The target is a YCII-related domain-containing protein from Chloroflexota.

Target sequence: MGSFSEVPLPDFIYLIHPLREGFFENPTEEENTAMEEHFQYLKTGMHTGQVVLAGPCLDDTFGLVVFQAQDETSAHAFMMEDPSIQKNVMMAELHPFRISLLGTR

Starting minibinder sequence: LTREQLRVAREQMRLAKGNPEAERLIQEFLGSYLPAYREAAVEAYRSIKGRLQARLGPDPDREEFVRELIRQLREARAAQ

Modelled complex:
Amino acid sequence: MGSFSEVPLPDFIYLIHPLREGFFENPTEEENTAMEEHFQYLKTGMHTGQVVLAGPCLDDTFGLVVFQAQDETSAHAFMMEDPSIQKNVMMAELHPFRISLLGTR
Amino acid sequence: LTREQLRVAREQMRLAKGNPEAERLIQEFLGSYLPAYREAAVEAYRSIKGRLQARLGPDPDREEFVRELIRQLREARAAQ
């Protein structure tokens, strides 16, 4: 058997929360621009295979990004490069994760 | 994050507004997956605020608060 071990990349999630309490009711132009850049950031990550799933809670509790990275350090870097966090529109929390079940839509 | 941690994080970011180093340090600590790091950032805020209020009155200089926060978070990161 000539196969080599292939270790799947670890899974992570990050949750985002608005820094400003009025964000959902009356977002600023700067906030809207940052969130549009955030969306493009995640779209790029999805096209490269790094982002598995992303979306907001419709009850405004948090947004979620499920993604893969080599380790915690690279996962943290990926999260911190998100324009919504770079521009301090959103605050984030990172968690190690395991995608145990993934359905099809 | 707990409701209290979110409240403190929002206040820390409000005070740090316009200081990129402080903003990134706060996000780094609160974004850590280890709860102890998130708790340490919250405790640093409370400790600094308490000390400055005792010395300087109920509304301590914002720039002094931010300078002290940067110092403490840098030291905490270096100790890792």
């Amino acid at each position: 058997m000539g196969s080599f071990s292939e270790v799947p990349l670890p899974d992570f999630i990050y949750l985002i929360h608005p820094l400003r309490e009025g964000f959902f009711e009356n977002p600023t132009e700067e906030e809207n621009t940052a969130m549009e850049e955030h969306f493009q950031y995640l779209k790029t990550g999805m096209h490269t295979g790094q982002v598995v799933l992303a979306g907001p809670c419709l009850d405004d509790t948090f947004g979620l990004v499920v993604f893969q990275a080599q380790d915690e350090t690279s996962a943290h870097a990926f999260m911190m490069e998100d324009p919504s966090i770079q521009k301090n529109v959103m605050m984030a929390e990172l968690h190690p994760f395991r995608i145990s079940l993934l359905g099809t839509r | 994050l707990t409701r209290e941690q979110l409240r403190v994080a929002r206040e820390q970011m409000r005070l740090a507004k316009g200081n990129p180093e402080a903003e990134r340090l706060i996000q780094e600590f609160l974004g850590s997956y280890l709860p102890a790091y998130r708790e340490a950032a919250v405790e640093a805020y409370r400790s600094i605020k308490g000390r400055l209020q005792a010395r300087l009155g109920p509304d301590p200089d914002r720039e002094e608060f931010v300078r002290e926060l940067i110092r403490q978070l840098r030291e905490a990161r270096a100790a890792q």

All structures and binding outcomes here are computed predictions, not measurements.

Trial 1. Binder M13, in helix 1, rests against target L19 and N88. Should M13L be considered a downgrade from the starting baseline?

Prediction: Yes, a downgrade, and the baseline stays. No reliable bound pose emerges, so new contacts cannot be read. Branched leucine may fit poorly where the longer, flexible methionine lies.

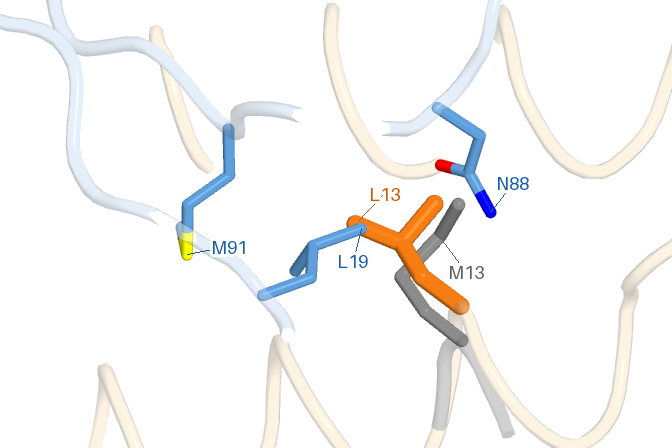
M13L beside target L19, N88 and M91, with the old side chain gray, the new one orange and target residues blue. In every panel, a dashed line is a polar contact in that particular model; the text follows the consensus of the predictions, so the two can differ.

Trial 2. Binder E28, in helix 2, lies against target H76. Does E28S bind better or worse than the baseline?

Prediction: Better; predicted binding improves, and E28S joins the baseline. The backbone of S28 hydrogen-bonds to target H76, perhaps because a small, neutral side chain lets the helix settle closer.

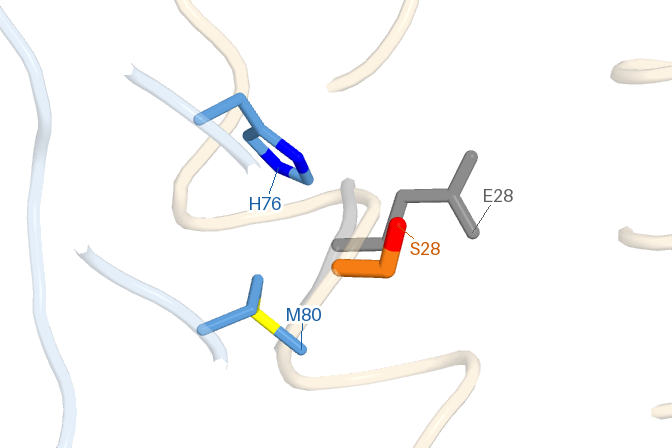
E28S with target H76 and M80.

Trial 3. Binder L6 contacts target H17 and M91, and binder E23 touches and hydrogen-bonds to target N88. Binder R24 hydrogen-bonds to the target's M80 backbone, while binder L30 grazes target A92. Does L6M+E23D+R24E+L30I hurt binding?

Prediction: Yes, modelled binding suffers greatly, and no dependable pose is found. Shortening residue 23 and reversing the charge at 24 could break both hydrogen bonds, but no single substitution can be blamed.

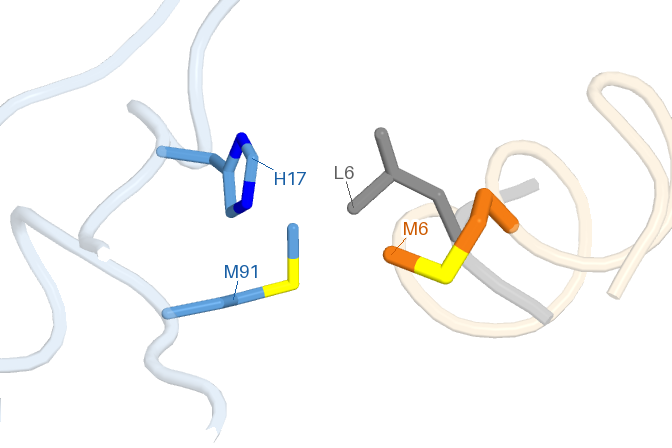
L6M with target H17 and M91, the variant laid onto the earlier design's pose.

Trial 4. Binder E23, in helix 2, lies against target N88 and hydrogen-bonds to it. Could E23F give a tighter hold?

Prediction: No, a far looser hold is expected, with no convincing placement on the target. Phenylalanine cannot supply the side-chain hydrogen bond, and its ring may also crowd this spot.

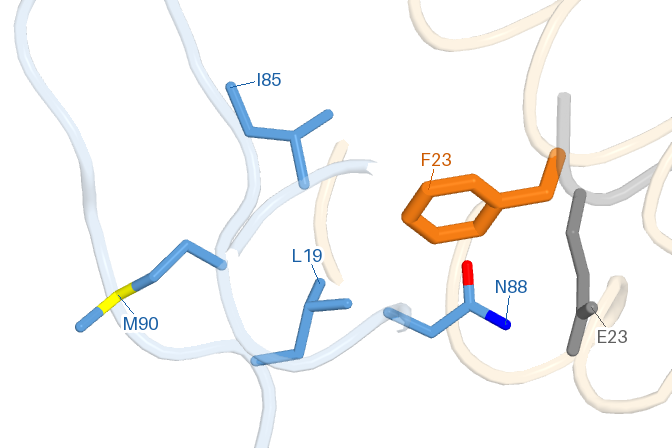
E23F among target L19, I85, N88 and M90.

Trial 5. Binder L6, in helix 1, sits against target H17 and M91. Does L6A bind less or more avidly than the baseline?

Prediction: About equally avidly in the model, so L6 stays. Alanine only brushes target M91, while binder R10 gains a hydrogen bond to the target's L19 backbone. Either the leucine contributes little or the new bond offsets its loss.

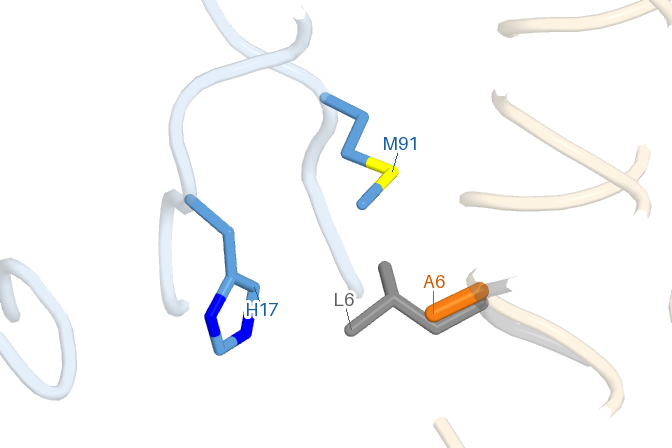
L6A with target H17 and M91.

Trial 6. Binder Y33, in the loop after helix 2, contacts target E72, L94 and P96. Is Y33A a downgrade?

Prediction: No, an upgrade, and Y33A is carried forward. Alanine still meets target E72 and L94 but gives up P96. The rigid ring may have cost more in loop fit than its extra contact returned.

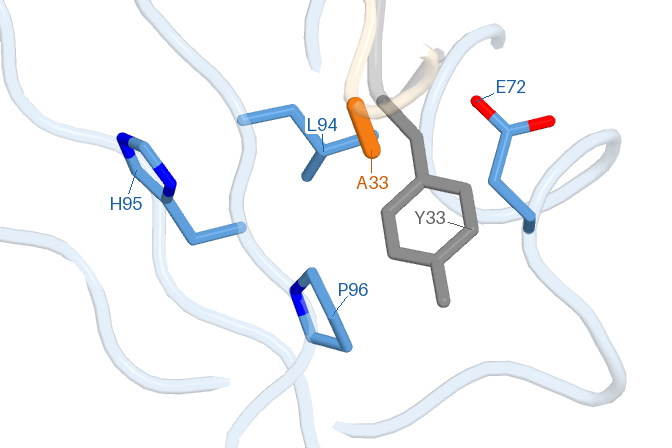
Y33A with target E72, L94, H95 and P96.

Trial 7. Binder E23 still touches and hydrogen-bonds to target N88. Would E23H bind better or worse than the baseline?

Prediction: Worse; computed binding drops. Histidine keeps both interactions with target N88, so the contacts do not explain the loss. Glutamate's charge or hydrogen-bond geometry may suit the site better.

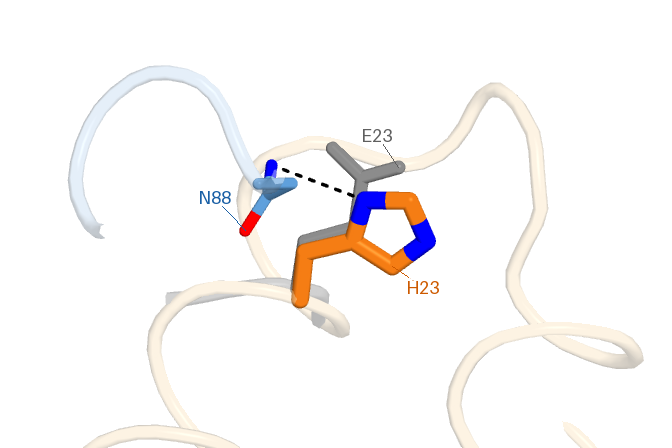
E23H beside target N88.

Trial 8. Binder R38, in helix 3, makes only glancing contact with target L94. Does R38L hurt binding?

Prediction: Yes, predicted binding suffers badly. Leucine has no lasting contact with the target, and binder Q27 loses its packing against target I85. These changes seem small for such a loss; arginine may support the binder's fold or complement the target's overall negative charge.

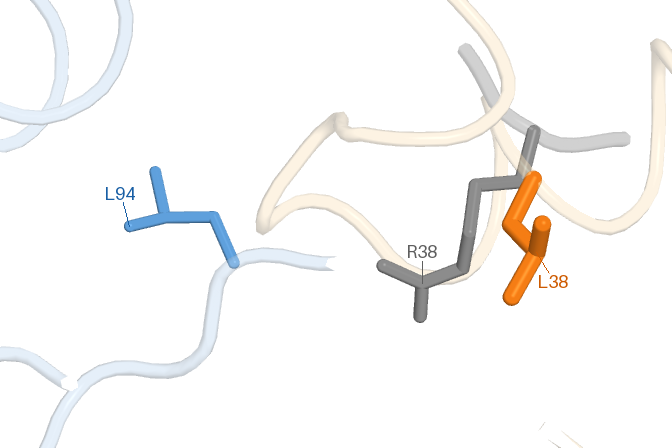
R38L near target L94.

Trial 9. Binder R10 hydrogen-bonds to the target's P18 backbone and touches its M91. Binder R24 lies against target M80, bonds to its backbone and forms a salt bridge with target E81. Binder M13 meets target L19 and N88, and binder A33 meets target E72 and L94. Could R10W+M13Y+R24M+A33W tighten the hold?

Prediction: No, the modelled hold is far looser, with no trustworthy pose. Losing two arginines' polar interactions and adding three large rings could both contribute, though their effects cannot be separated.

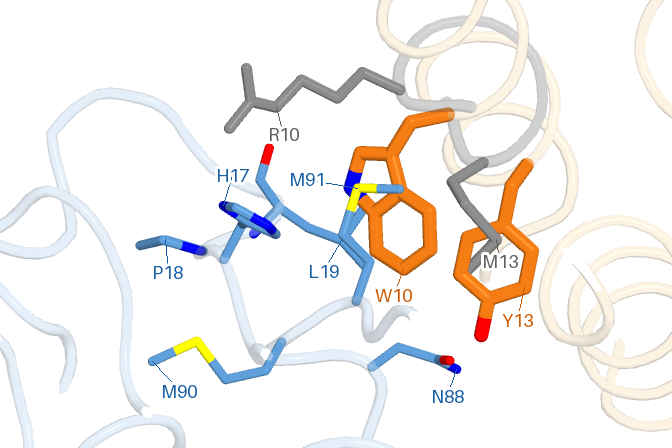
R10W+M13Y with target H17, P18, L19, N88, M90 and M91, the variant laid onto the earlier design's pose.

Trial 10. Binder M13 spans target L19 and N88. Does M13I bind less or more avidly than the baseline?

Prediction: Far less avidly, as computed. Isoleucine keeps target L19 but loses N88. Together with the leucine result, this suggests that the position needs methionine's unbranched reach as well as its hydrophobicity.

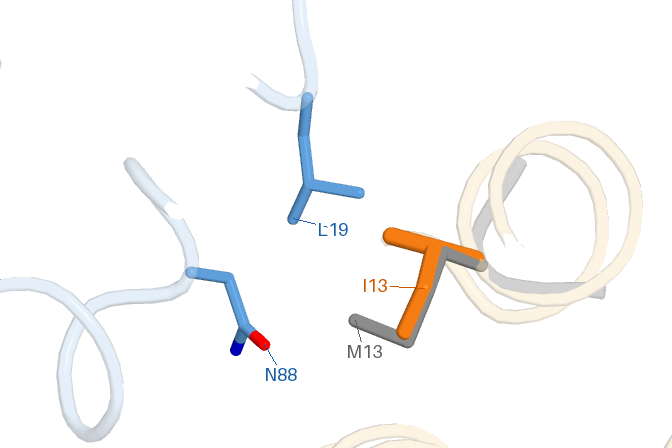
M13I with target L19 and N88.

Trial 11. Binder L30, in helix 2, only skims target A92. Should L30F count as a downgrade?

Prediction: No, an upgrade, and L30F enters the baseline. The ring settles against target M91, and binder L1 regains contact with that same residue. Aromatic rings pair well with methionine, and this one probably covers surface that leucine could not reach.

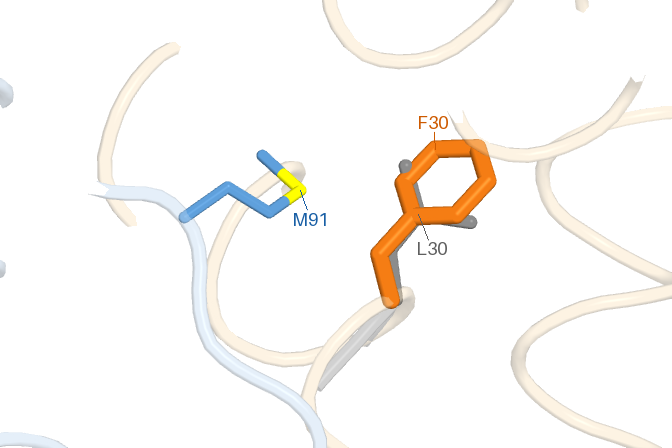
L30F beside target M91.

Trial 12. Binder R10, in helix 1, hydrogen-bonds to the target's P18 backbone and leans on its L19. Does R10K bind better or worse?

Prediction: Neither; expected binding is about the same, and R10 stays. Lysine merely brushes target P18, L19 and E21, and binder L6 loses its packing against target H17. The arginine's hydrogen bond appears dispensable, at least while a positive charge remains.

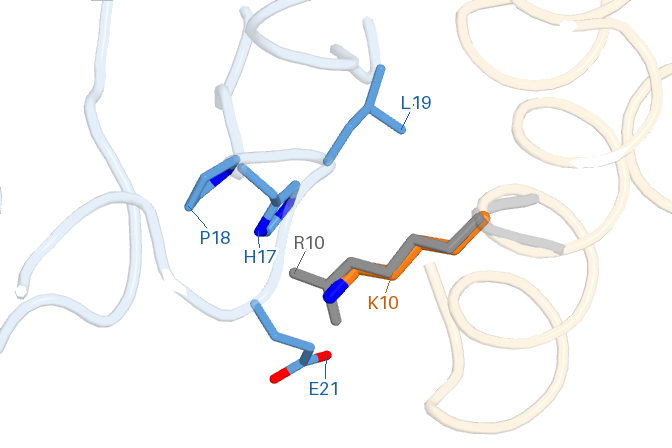
R10K with target H17, P18, L19 and E21.

Trial 13. Binder L1, at the N-terminus, contacts target M91 and E93, and its backbone hydrogen-bonds to the latter. Does L1F hurt binding?

Prediction: No, it is essentially neutral in the model, and the baseline is unchanged. Phenylalanine keeps those interactions and adds target H17 and A92. Extra packing at a potentially mobile chain end may be worth little.

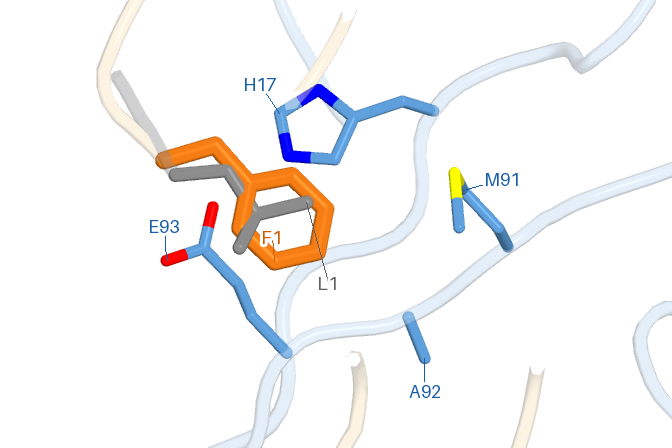
L1F with target H17, M91, A92 and E93.

Trial 14. In the binder's loops, L1 contacts target M91 and E93, L34 rests on target E72, and T2 and P58 have no persistent partners. Could L1M+T2S+L34Q+P58D give a tighter hold?

Prediction: Yes, a tighter hold is predicted, and all four substitutions are kept. Binder Q34 hydrogen-bonds to target E72. Binder M1 retains the packing and backbone bond to target E93 but leaves target M91, which binder M13 now reaches. Binder S2 and D58 make no steady contact. An amide plausibly suits the acidic partner better than leucine does, but this trial isolates no substitution.

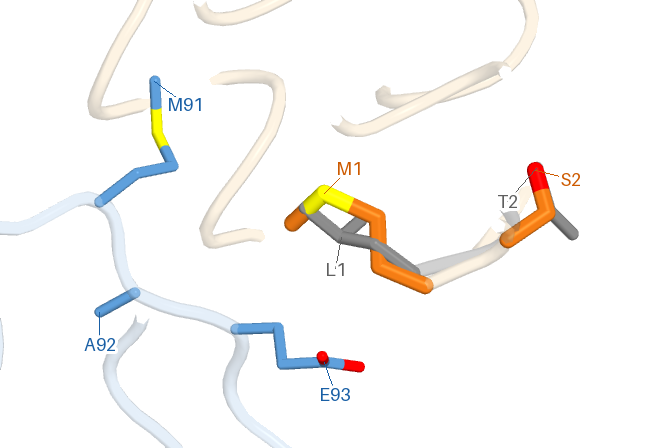
L1M+T2S with target M91, A92 and E93.

Trial 15. The backbones of binder M1 and S28 hydrogen-bond to target E93 and H76, respectively. Binder F30 covers target M91, and binder A33 touches target E72 and L94. Does M1L+S28E+F30M+A33H bind less or more avidly?

Prediction: Far less avidly, by computation. Binder L1 and M30 contact target M91, which binder M13 loses. Binder H33 hydrogen-bonds to target E72 and trades target L94 for P96. Binder E28 touches target H76 without the backbone bond. Undoing the helpful E28S probably contributes, though the other substitutions may share responsibility.

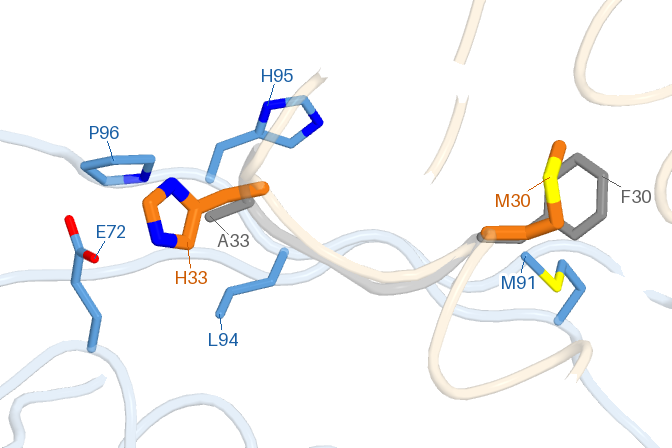
F30M+A33H with target E72, M91, L94, H95 and P96.

Trial 16. Binder A33 sits against target E72 and L94. Is A33M a downgrade from the baseline?

Prediction: No, essentially a lateral move, and A33 stays. Methionine keeps both contacts and adds target F12, H95 and P96 without clear benefit. Since a long, flexible chain is tolerated, tyrosine's drawback may have been shape more than size.

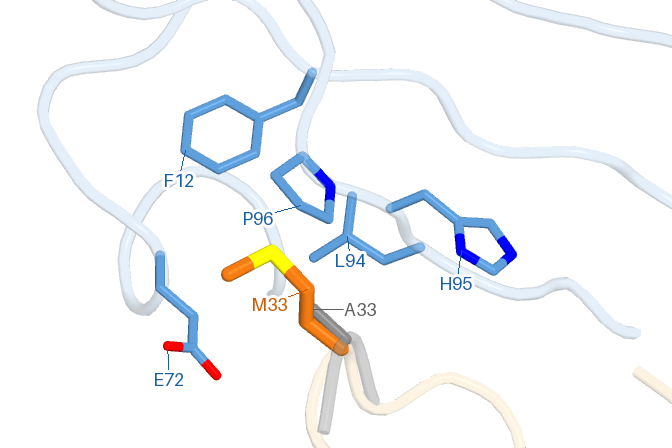
A33M with target F12, E72, L94, H95 and P96.

Trial 17. Binder Q27, in helix 2, nestles among target M80, I85 and M91, hydrogen-bonding to the target's N88 and M90 backbone. Does Q27Y bind better or worse?

Prediction: Much worse; modelled binding drops sharply. Tyrosine keeps those partners and even adds a bond to the target's I85 backbone. However, binder M13 loses target N88, and binder R24 and S28 lose their hydrogen bonds to target M80 and H76. The larger ring seems to fit at its neighbours' expense.

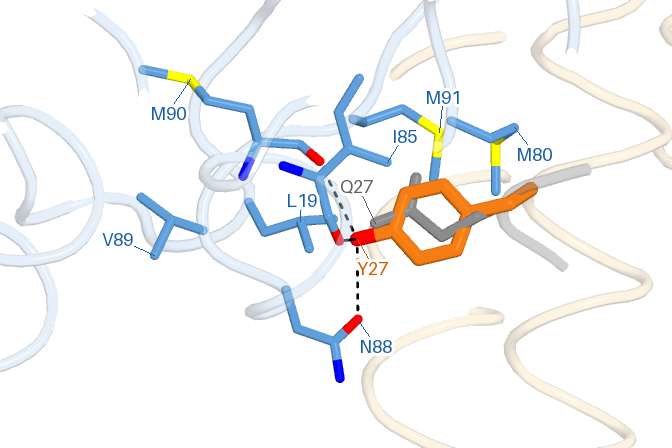
Q27Y among target L19, M80, I85, N88, V89, M90 and M91.

Trial 18. Binder Q34 hydrogen-bonds to target E72. Does Q34N hurt binding?

Prediction: No, the computed effect is essentially neutral, and Q34 stays. The shorter asparagine only grazes target E72, while binder R24 gains packing against target M80. The hydrogen bond thus seems modest or replaceable, a reason not to credit it alone for trial 14.

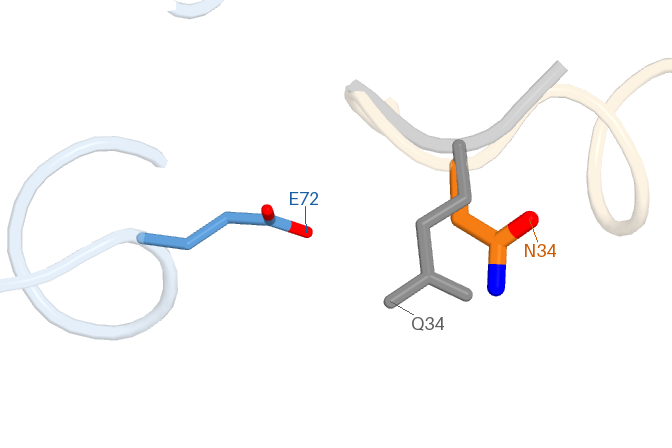
Q34N beside target E72.

Trial 19. Binder F30 lies against target M91. Could F30Y give a tighter hold?

Prediction: No, the expected hold stays similar, and F30 remains. Tyrosine also rests on target M91, suggesting that the ring does the work and the hydroxyl adds little.

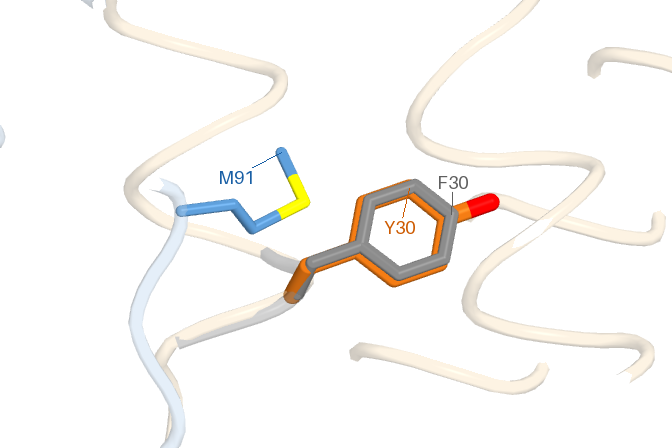
F30Y beside target M91.

The best design overall comes from trial 14 and carries L1M+T2S+E28S+L30F+Y33A+L34Q+P58D. It is predicted to bind far better than the start, with a confidently modelled interface.

Final sequence: MSREQLRVAREQMRLAKGNPEAERLIQSFFGSAQPAYREAAVEAYRSIKGRLQARLGDDPDREEFVRELIRQLREARAAQ

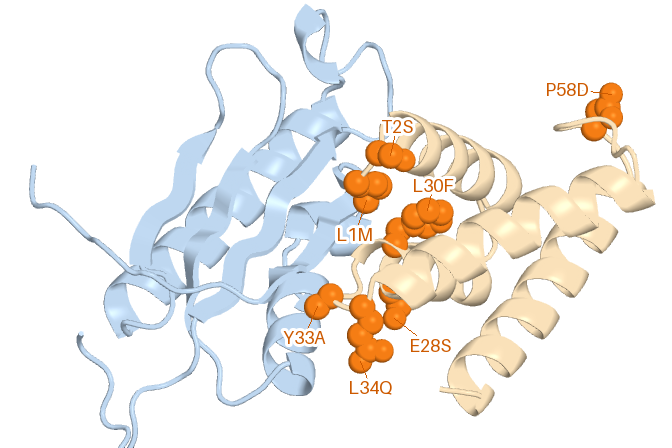
The whole final complex, target pale blue and binder pale orange, with side chains that differ from the start as orange spheres.

Against this target, the predictions favor a binder that surrounds target M91 with nonpolar surface and offers hydrogen bonds to target N88. On the binder, that means unbranched methionine at 13, glutamate at 23, glutamine at 27 and an aromatic ring, phenylalanine or tyrosine, at 30. They also favor small serine at 28, alanine or flexible methionine at 33, and keeping arginine at 38 despite its slight contact. Hydrogen bonds from the backbone of binder residues 1, 28 and 31 to target E93, H76 and L94, respectively, round out the modelled interface, along with one from binder R24 to the target's M80 backbone.

Binder positions 1, 6, 10 and 34 tolerate the single substitutions tried. The predictions argue against branched side chains at 13, rings at 23, 27 or 33, glutamate at 28 and leucine at 38. Extra contacts alone do not reliably improve predicted binding, especially when a larger side chain costs its neighbours their own.